# Point mutations in a minibinder against a DNA cytosine methyltransferase

A tyrosine on a loop of the target, a DNA cytosine methyltransferase, was the landmark of this binding site. It lay in a patch of aromatic and aliphatic side chains bordered by charged residues, and a 68-residue minibinder laid two helices across that patch. The structures and binding outcomes described here were all computed, and none was measured.

Target sequence: MRVLVGCEFSGTVRDAFRAAGHEAMSCDLLETETPGPHYKGDVRDVLDYPWDLAIFHPPCTDLAVSGARHFSEKRQDGRQQAAVSFVRMLACSAIPRIALENPVSVLSSLWRKPDQIIQPWQFGHGETKATCLWLKGLPLLQPTHVVDGRQARIHHMPPTPDRWKLRSRTYPGIAQAMATQWGASSEDESNEACNGAVRW

Starting binder: MSQVELALLRGQNALDEGAALMRAGLSSFASSFLRFFDAKFRELKDRYGPDDPRLDAMLRELRRVANQ

Folding the sequences together gives this model.
């Protein structure tokens, strides 16, 4: 399959799909951290290419759930609307199979409920980090290796300037599950899954 | 940045990726990707700079790399 991994600079999901034998390309405004196929630019430039599958990691900065007072609600609302519009644009592309990944955010109220919420501990990582998935033409992601979600609770990351990059990377076990389960679409399985309707 | 300059940037980004795909042994993928960009770039050229020689040069380079 030809696979787009949009808004990804780590290469983690891209390389999981490449290891599974797919032609995967990442796309981000930043340079890739890992050598491989990568379009440095706006994802809008490549959305109309005939991708078979896309996985998007849109920025969550303007989608964060806030419990605090806001000083500039008018300005914040404009940024949030732009962020939701970007997500909707990705979801409405002609790509037949889409997974859109974001942390728990206001997307569920401002757009629609996620199809699934997953945790790293379902995929062999001893941590908790609720992750929402919105799916088009794809099955629900199944757990691969259930572990204790508190196994690495005291896992320390040194305070470095690049800590935010490490925290933003998709967990390898999740990336592997995506590549295996969504990349294993045979023509027969894919036709059966998509012949009825697209779930949006 | 002007619309012509944005188009040239997009063209260069596509060339850089097409060359990277060729180096990775993904020639069919590279050619398909660059032909897609050739079509989009022609539309941008017709809209924003139909007589701009820089856009003409970029179109020639996109086709040259796509046919490697």
């Amino acid at each position: 399959m030809r696979v787009l991994v949009g808004c990804e600079f780590s290469g983690t999901v891209r390389d999981a799909f490449r290891a599974a034998g797919h032609e995967a390309m990442s796309c981000d405004l930043l340079e890739t951290e890992t050598p491989g196929p990568h379009y440095k630019g706006d994802v809008r430039d490549v959305l109309d290419y005939p991708w078979d599958l896309a996985i998007f990691h849109p920025p969550c900065t303007d989608l964060a759930v806030s419990g605090a007072r806001h000083f500039s609600e008018k300005r914040q609302d404009g940024r949030q609307q732009a962020a939701v519009s970007f997500v909707r644009m990705l979801a409405c592309s002609a790509i037949p199979r889409i997974a859109l990944e974001n942390p728990v955010s206001v997307l569920s109220s401002l757009w629609r409920k996620p199809d699934q919420i997953i945790q790293p501990w379902q995929f062999g990582h001893g941590e908790t980090k609720a992750t929402c998935l919105w799916l088009k033409g794809l099955p629900l992601l199944q757990p691969t290796h259930v572990v204790d979600g508190r196994q690495a609770r005291i896992h320390h990351m040194p305070p470095t300037p690049d800590r935010w990059k490490l925290r933003s990377r998709t967990y390898p076990g999740i990336a592997q599950a995506m590549a295996t389960q969504w990349g294993a679409s045979s023509e027969d399985e894919s036709n059966e899954a998509c012949n009825g309707a697209v779930r949006w | 940045m002007s619309q012509v300059e944005l188009a040239l940037l997009r063209g260069q980004n596509a060339l850089d990726e097409g060359a990277a795909l060729m180096r990775a042994g993904l020639s069919s993928f590279a050619s398909s990707f660059l032909r897609f960009f050739d079509a989009k770039f022609r539309e941008l050229k017709d809209r924003y700079g139909p007589d701009d020689p820089r856009l003409d040069a970029m179109l020639r380079e996109l086709r040259r790399v796509a046919n490697q």

In the starting model, the landmark, target Tyr49, was surrounded by Phe29, Ser32, Phe33 and Phe36 from helix 2 of the binder. Farther along that helix, Phe37 lay against target Tyr39, Asp45 and Val46, and binder Lys40 paired with target Asp48. On helix 1, Arg10 formed a salt bridge with target Asp45, Asn13 and Glu17 made hydrogen bonds to the target backbone, and Leu21 rested on target Pro37. This design served as the first running best, and each mutant was made from the running best and compared with it.

1. The short version for Phe29→Ile was that binding was predicted to be much worse. The phenylalanine, on binder helix 2, had touched target Arg2, Glu23, Met25, Tyr49 and Trp51, whereas isoleucine reached only Glu23. A new hydrogen bond from binder Lys40 to the backbone of target Asp45 did not compensate. The broad ring probably spanned a surface that a shorter, branched side chain could not, and Phe29 was retained.

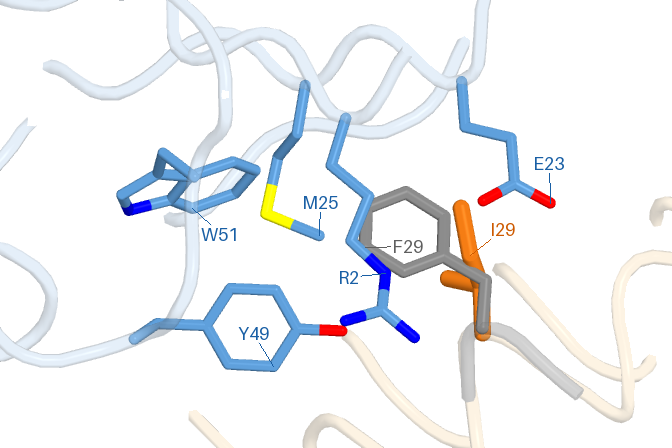
Phe29→Ile, with the old side chain in gray, the new one in orange, and target Arg2, Glu23, Met25, Tyr49 and Trp51 in blue. Dashes in these pictures mark polar contacts in a single prediction; some don't hold up in repeat predictions, and the text doesn't count them.

2. Binding was evaluated for Ala14→Lys, which was predicted to hurt it severely. The alanine, on binder helix 1, had only grazed target Tyr39, and the lysine mutant could not be placed reliably on the target. A residue that makes little contact may still need to be small: a long, charged side chain may have had no room beside the tyrosine ring. Ala14 stayed.

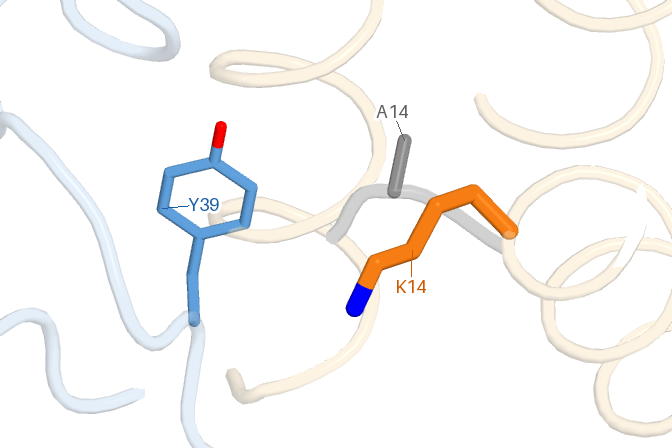
Ala14→Lys beside target Tyr39, with the mutant laid onto the earlier design's pose.

3. Bearing the Phe37→Ile mutation, the binder was expected to hold the target far less strongly. The ring on helix 2 had lain against target Tyr39, Asp45 and Val46, but with isoleucine no dependable binding arrangement emerged. Hydrophobicity alone was apparently insufficient. Isoleucine branches next to the backbone, which may have limited its reach and suited the helix poorly. The running best was unchanged.

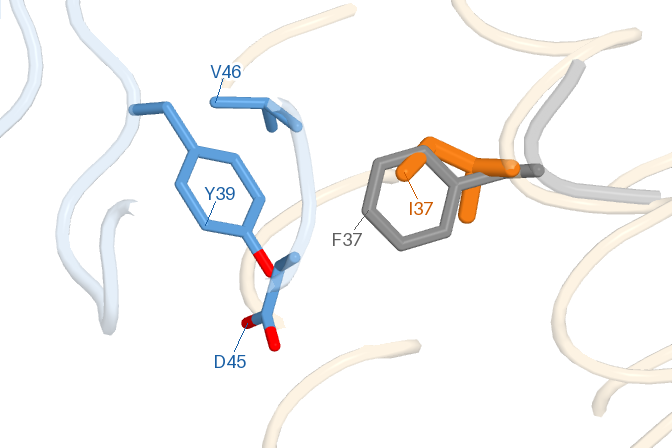
Phe37→Ile with target Tyr39, Asp45 and Val46.

4. Against the running best, Arg35→Ala was predicted to give a much poorer binder. This helix 2 arginine had made no consistent contact with the target, yet without it the model of the complex became uncertain. The contacts did not explain the result, although a role in the binder's own fold or charge balance was possible. Arg35 was kept.

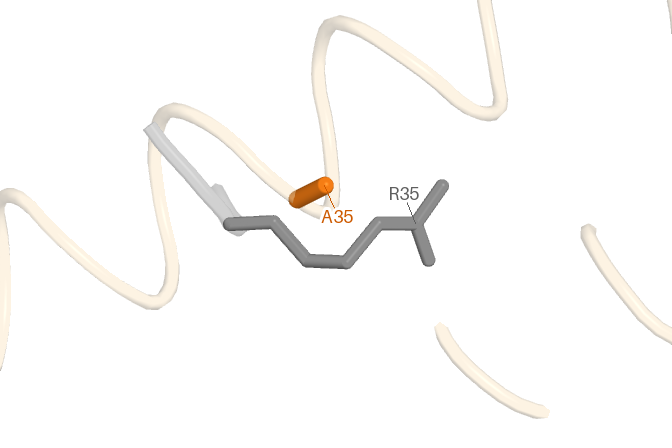
Arg35→Ala, with no target residue near enough to be drawn.

5. For binder Lys40→Ala, the computed verdict was much worse binding. The lysine had extended from helix 2 to form a salt bridge with target Asp48, and the mutant had no well-defined position on the target. A methyl group offers neither the reach nor the charge for such a pairing, so the bridge was probably a valuable anchor on this acidic loop. The mutation was not carried forward.

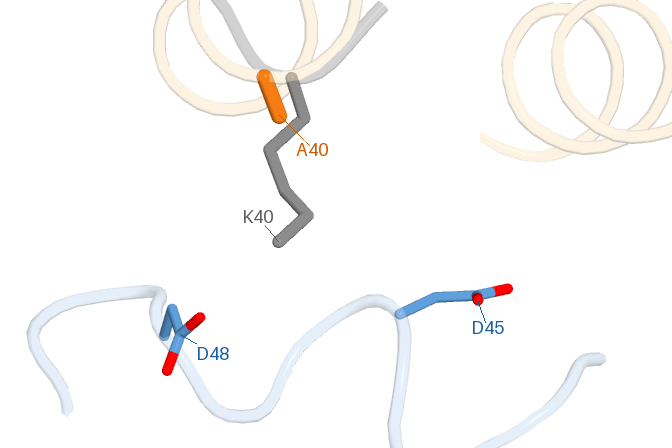
Binder Lys40→Ala with target Asp45 and Asp48.

6. When Phe37→Lys was evaluated, it did great harm to predicted binding. The phenylalanine's contacts with target Tyr39, Asp45 and Val46 gave way to a complex too uncertain to interpret. Lysine might have seemed a natural partner for Asp45, but it would also have brought a charge against the tyrosine and valine, where shedding water was likely to be costly. The running best stood.

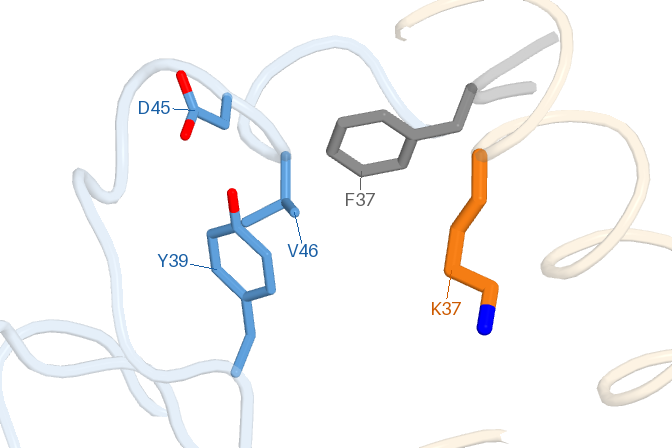
Phe37→Lys with target Tyr39, Asp45 and Val46.

7. With the Phe37→Met mutation, the binder was predicted to bind more strongly. Of the ring's partners, target Tyr39, Asp45 and Val46, methionine kept only Tyr39, but the interface changed elsewhere. Binder Glu17 now met target Tyr39, binder Ala24 met target Pro37, and binder Leu26 met target Glu23, while binder Phe29 lost touch with target Met25. A flexible, unbranched, nonpolar side chain may have let the helices settle more favorably. This mutant became the running best.

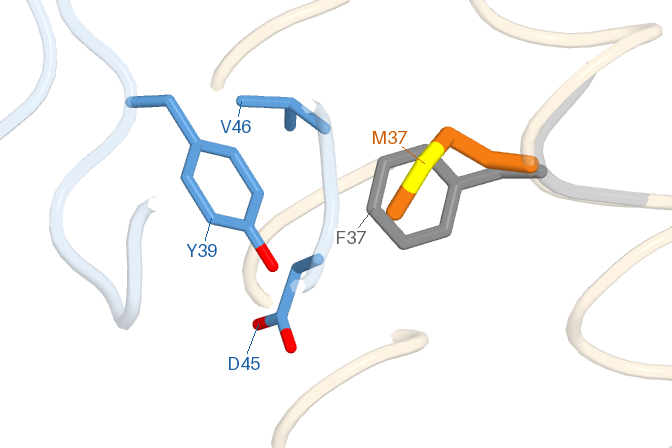
Phe37→Met with target Tyr39, Asp45 and Val46.

8. Compared with the new running best, Phe29→Glu was modelled as a far poorer binder. The ring had been resting against target Arg2, Glu23, Tyr49 and Trp51, and the glutamate mutant found no convincing fit. Any attraction to Arg2 was presumably outweighed by the loss of aromatic packing, perhaps compounded by repulsion from Glu23. The mutation was dropped.

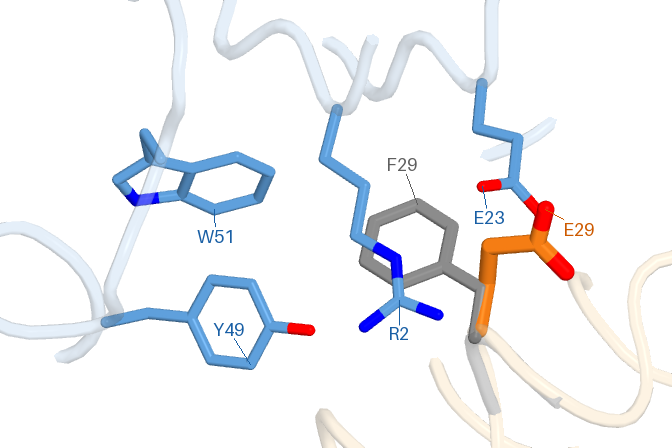
Phe29→Glu laid onto the earlier design's pose, with target Arg2, Glu23, Tyr49 and Trp51.

9. In brief, the prediction for Phe33→Trp was much worse binding. Tryptophan at this helix 2 position preserved the contacts with target Met25, Val46 and Tyr49 and added Tyr39, and binder Phe29 regained target Met25. However, binder Glu17 parted from target Tyr39, and binder Ala24 from target Pro37. The larger ring may have wedged helix 1 away from the surface, so that a local gain in contact cost the interface as a whole. Phe33 remained.

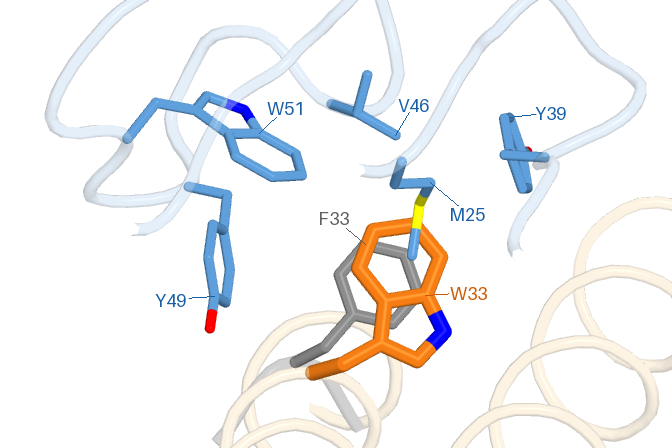
Phe33→Trp with target Met25, Tyr39, Val46, Tyr49 and Trp51.

10. Binding was computed for Phe36→Leu, which weakened it greatly. The phenylalanine on helix 2 had lain against target Asp48 and Tyr49, and with leucine the binder's placement was unreliable. Leucine is hydrophobic and favors helices, so the likelier shortcoming was the absence of a large, flat face to set against the tyrosine. The running best kept Phe36.

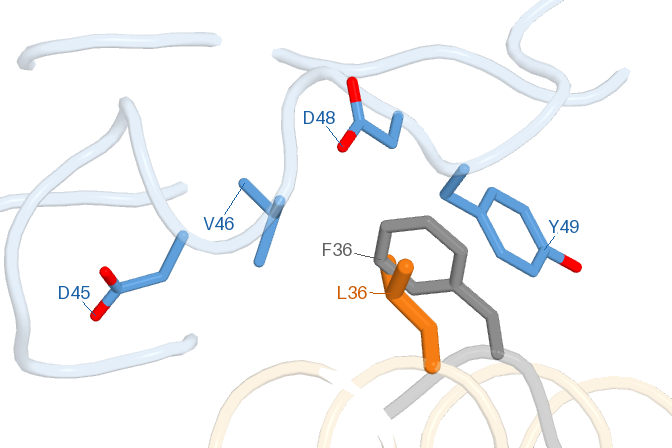
Phe36→Leu with target Asp45, Val46, Asp48 and Tyr49.

11. Carrying Phe29→Asn, the binder was expected to bind far more weakly. No trustworthy arrangement replaced the ring's packing against target Arg2, Glu23, Tyr49 and Trp51. Because asparagine is neutral, the result suggested that charge had not been the whole problem with glutamate, and that the missing ring was the common cause. This mutant was set aside.

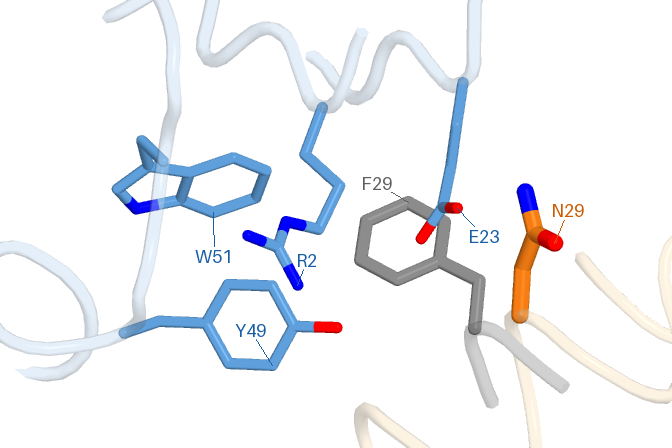
Phe29→Asn with target Arg2, Glu23, Tyr49 and Trp51.

12. Against the running best, Asp38→Glu was predicted to make a better binder. Neither residue at this helix 2 position was in sustained contact with the target, so the interface offered no explanation. Glutamate carries the same charge as aspartate but is more at home in a helix, and it may have steadied the segment that presented Phe36 and Met37. Glu38 joined Met37 in the running best.

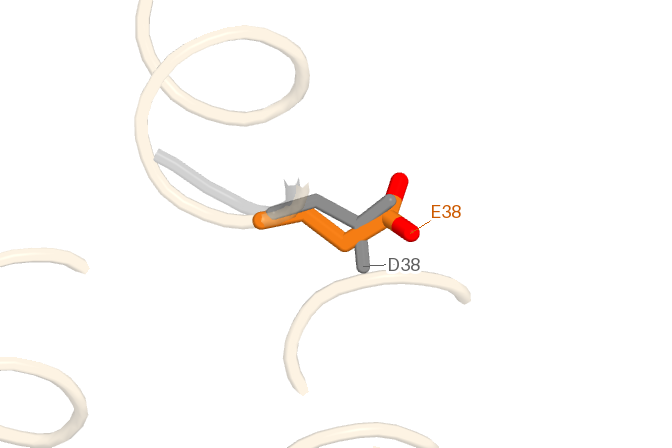
Asp38→Glu, with no target residue close enough to appear.

13. The short version for Met37→Phe was a prediction of worse binding. In the running best, methionine touched target Tyr39 and Val46. The restored ring added target Asp45, and binder Phe29 recovered target Met25, but Phe29 lost target Arg2 and binder Glu17 lost target Tyr39. The rigid ring again seemed to impose a less favorable seating, so the preference for methionine held with either acidic residue at binder position 38. Met37 was retained.

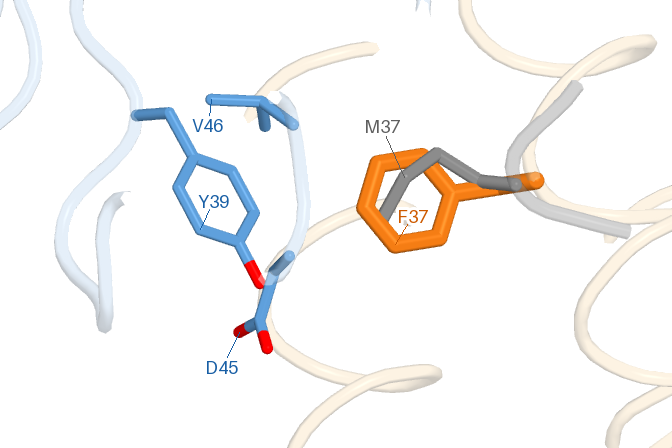
Met37→Phe with target Tyr39, Asp45 and Val46.

14. Binding was assessed for Phe29→Ala, which was predicted to impair it sharply. Trimming the side chain to a methyl group removed the ring that had met target Arg2, Glu23, Tyr49 and Trp51, and left the complex poorly defined. Alanine adds no charge, polarity or branching, which made this the clearest indication that the ring itself mattered. The running best did not change.

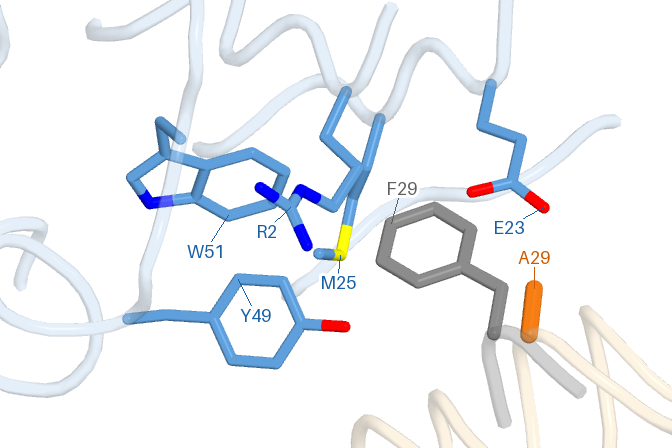
Phe29→Ala with target Arg2, Glu23, Met25, Tyr49 and Trp51.

15. Bearing Glu17→Ala, the binder was predicted to bind the target more strongly. The glutamate on helix 1 had touched target Met25, Pro37, His38 and Tyr39 and made a hydrogen bond to the His38 backbone. Alanine kept only Tyr39, while binder Asn13 gained packing against target Lys40. The hydrogen bond may not have repaid the cost of partly burying a carboxylate on a largely nonpolar surface, and alanine also favors helices. The mutation was carried forward.

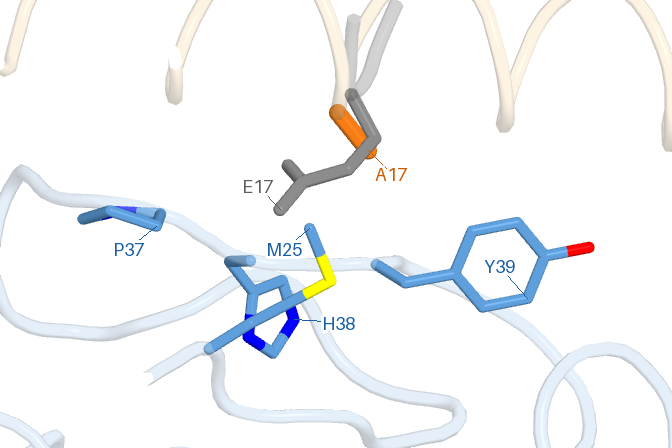
Glu17→Ala with target Met25, Pro37, His38 and Tyr39.

The best design overall combined Glu17→Ala, Phe37→Met and Asp38→Glu. It was predicted to bind far better than the starting binder, and its interface was modelled with confidence.

Final binder: MSQVELALLRGQNALDAGAALMRAGLSSFASSFLRFMEAKFRELKDRYGPDDPRLDAMLRELRRVANQ

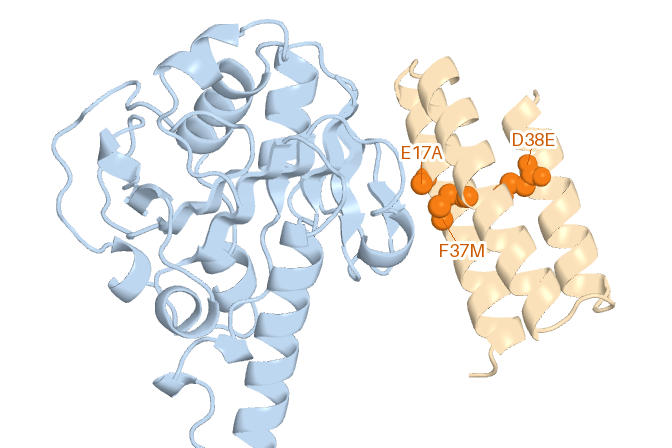
The whole final complex, with the target in pale blue, the binder in pale orange, and the side chains that differ from the start as orange spheres.

Taken together, the predictions favored a binder that set phenylalanines at positions 29, 33 and 36 around target Tyr49. Size and shape appeared to matter, since every replacement tried at 29, a larger ring at 33 and leucine at 36 all fared much worse. Around target Tyr39 they favored small or pliable nonpolar side chains, namely alanine at binder positions 14 and 17 and methionine at 37. Charged residues were disfavored at all three positions, as was the branched isoleucine at 37.

At the edge of the site, the predictions favored keeping binder Lys40 opposite target Asp48. The final model also retained the salt bridge from binder Arg10 to target Asp45, the hydrogen bond from binder Asn13 to the backbone of target Lys40, and those from binder Ser32 to target Arg2 and Tyr49, although no mutant tested them. Outside the contact surface, the binder was predicted to do better with arginine than alanine at 35, and with glutamate than aspartate at 38, so a lack of target contact did not make a position safe to change freely.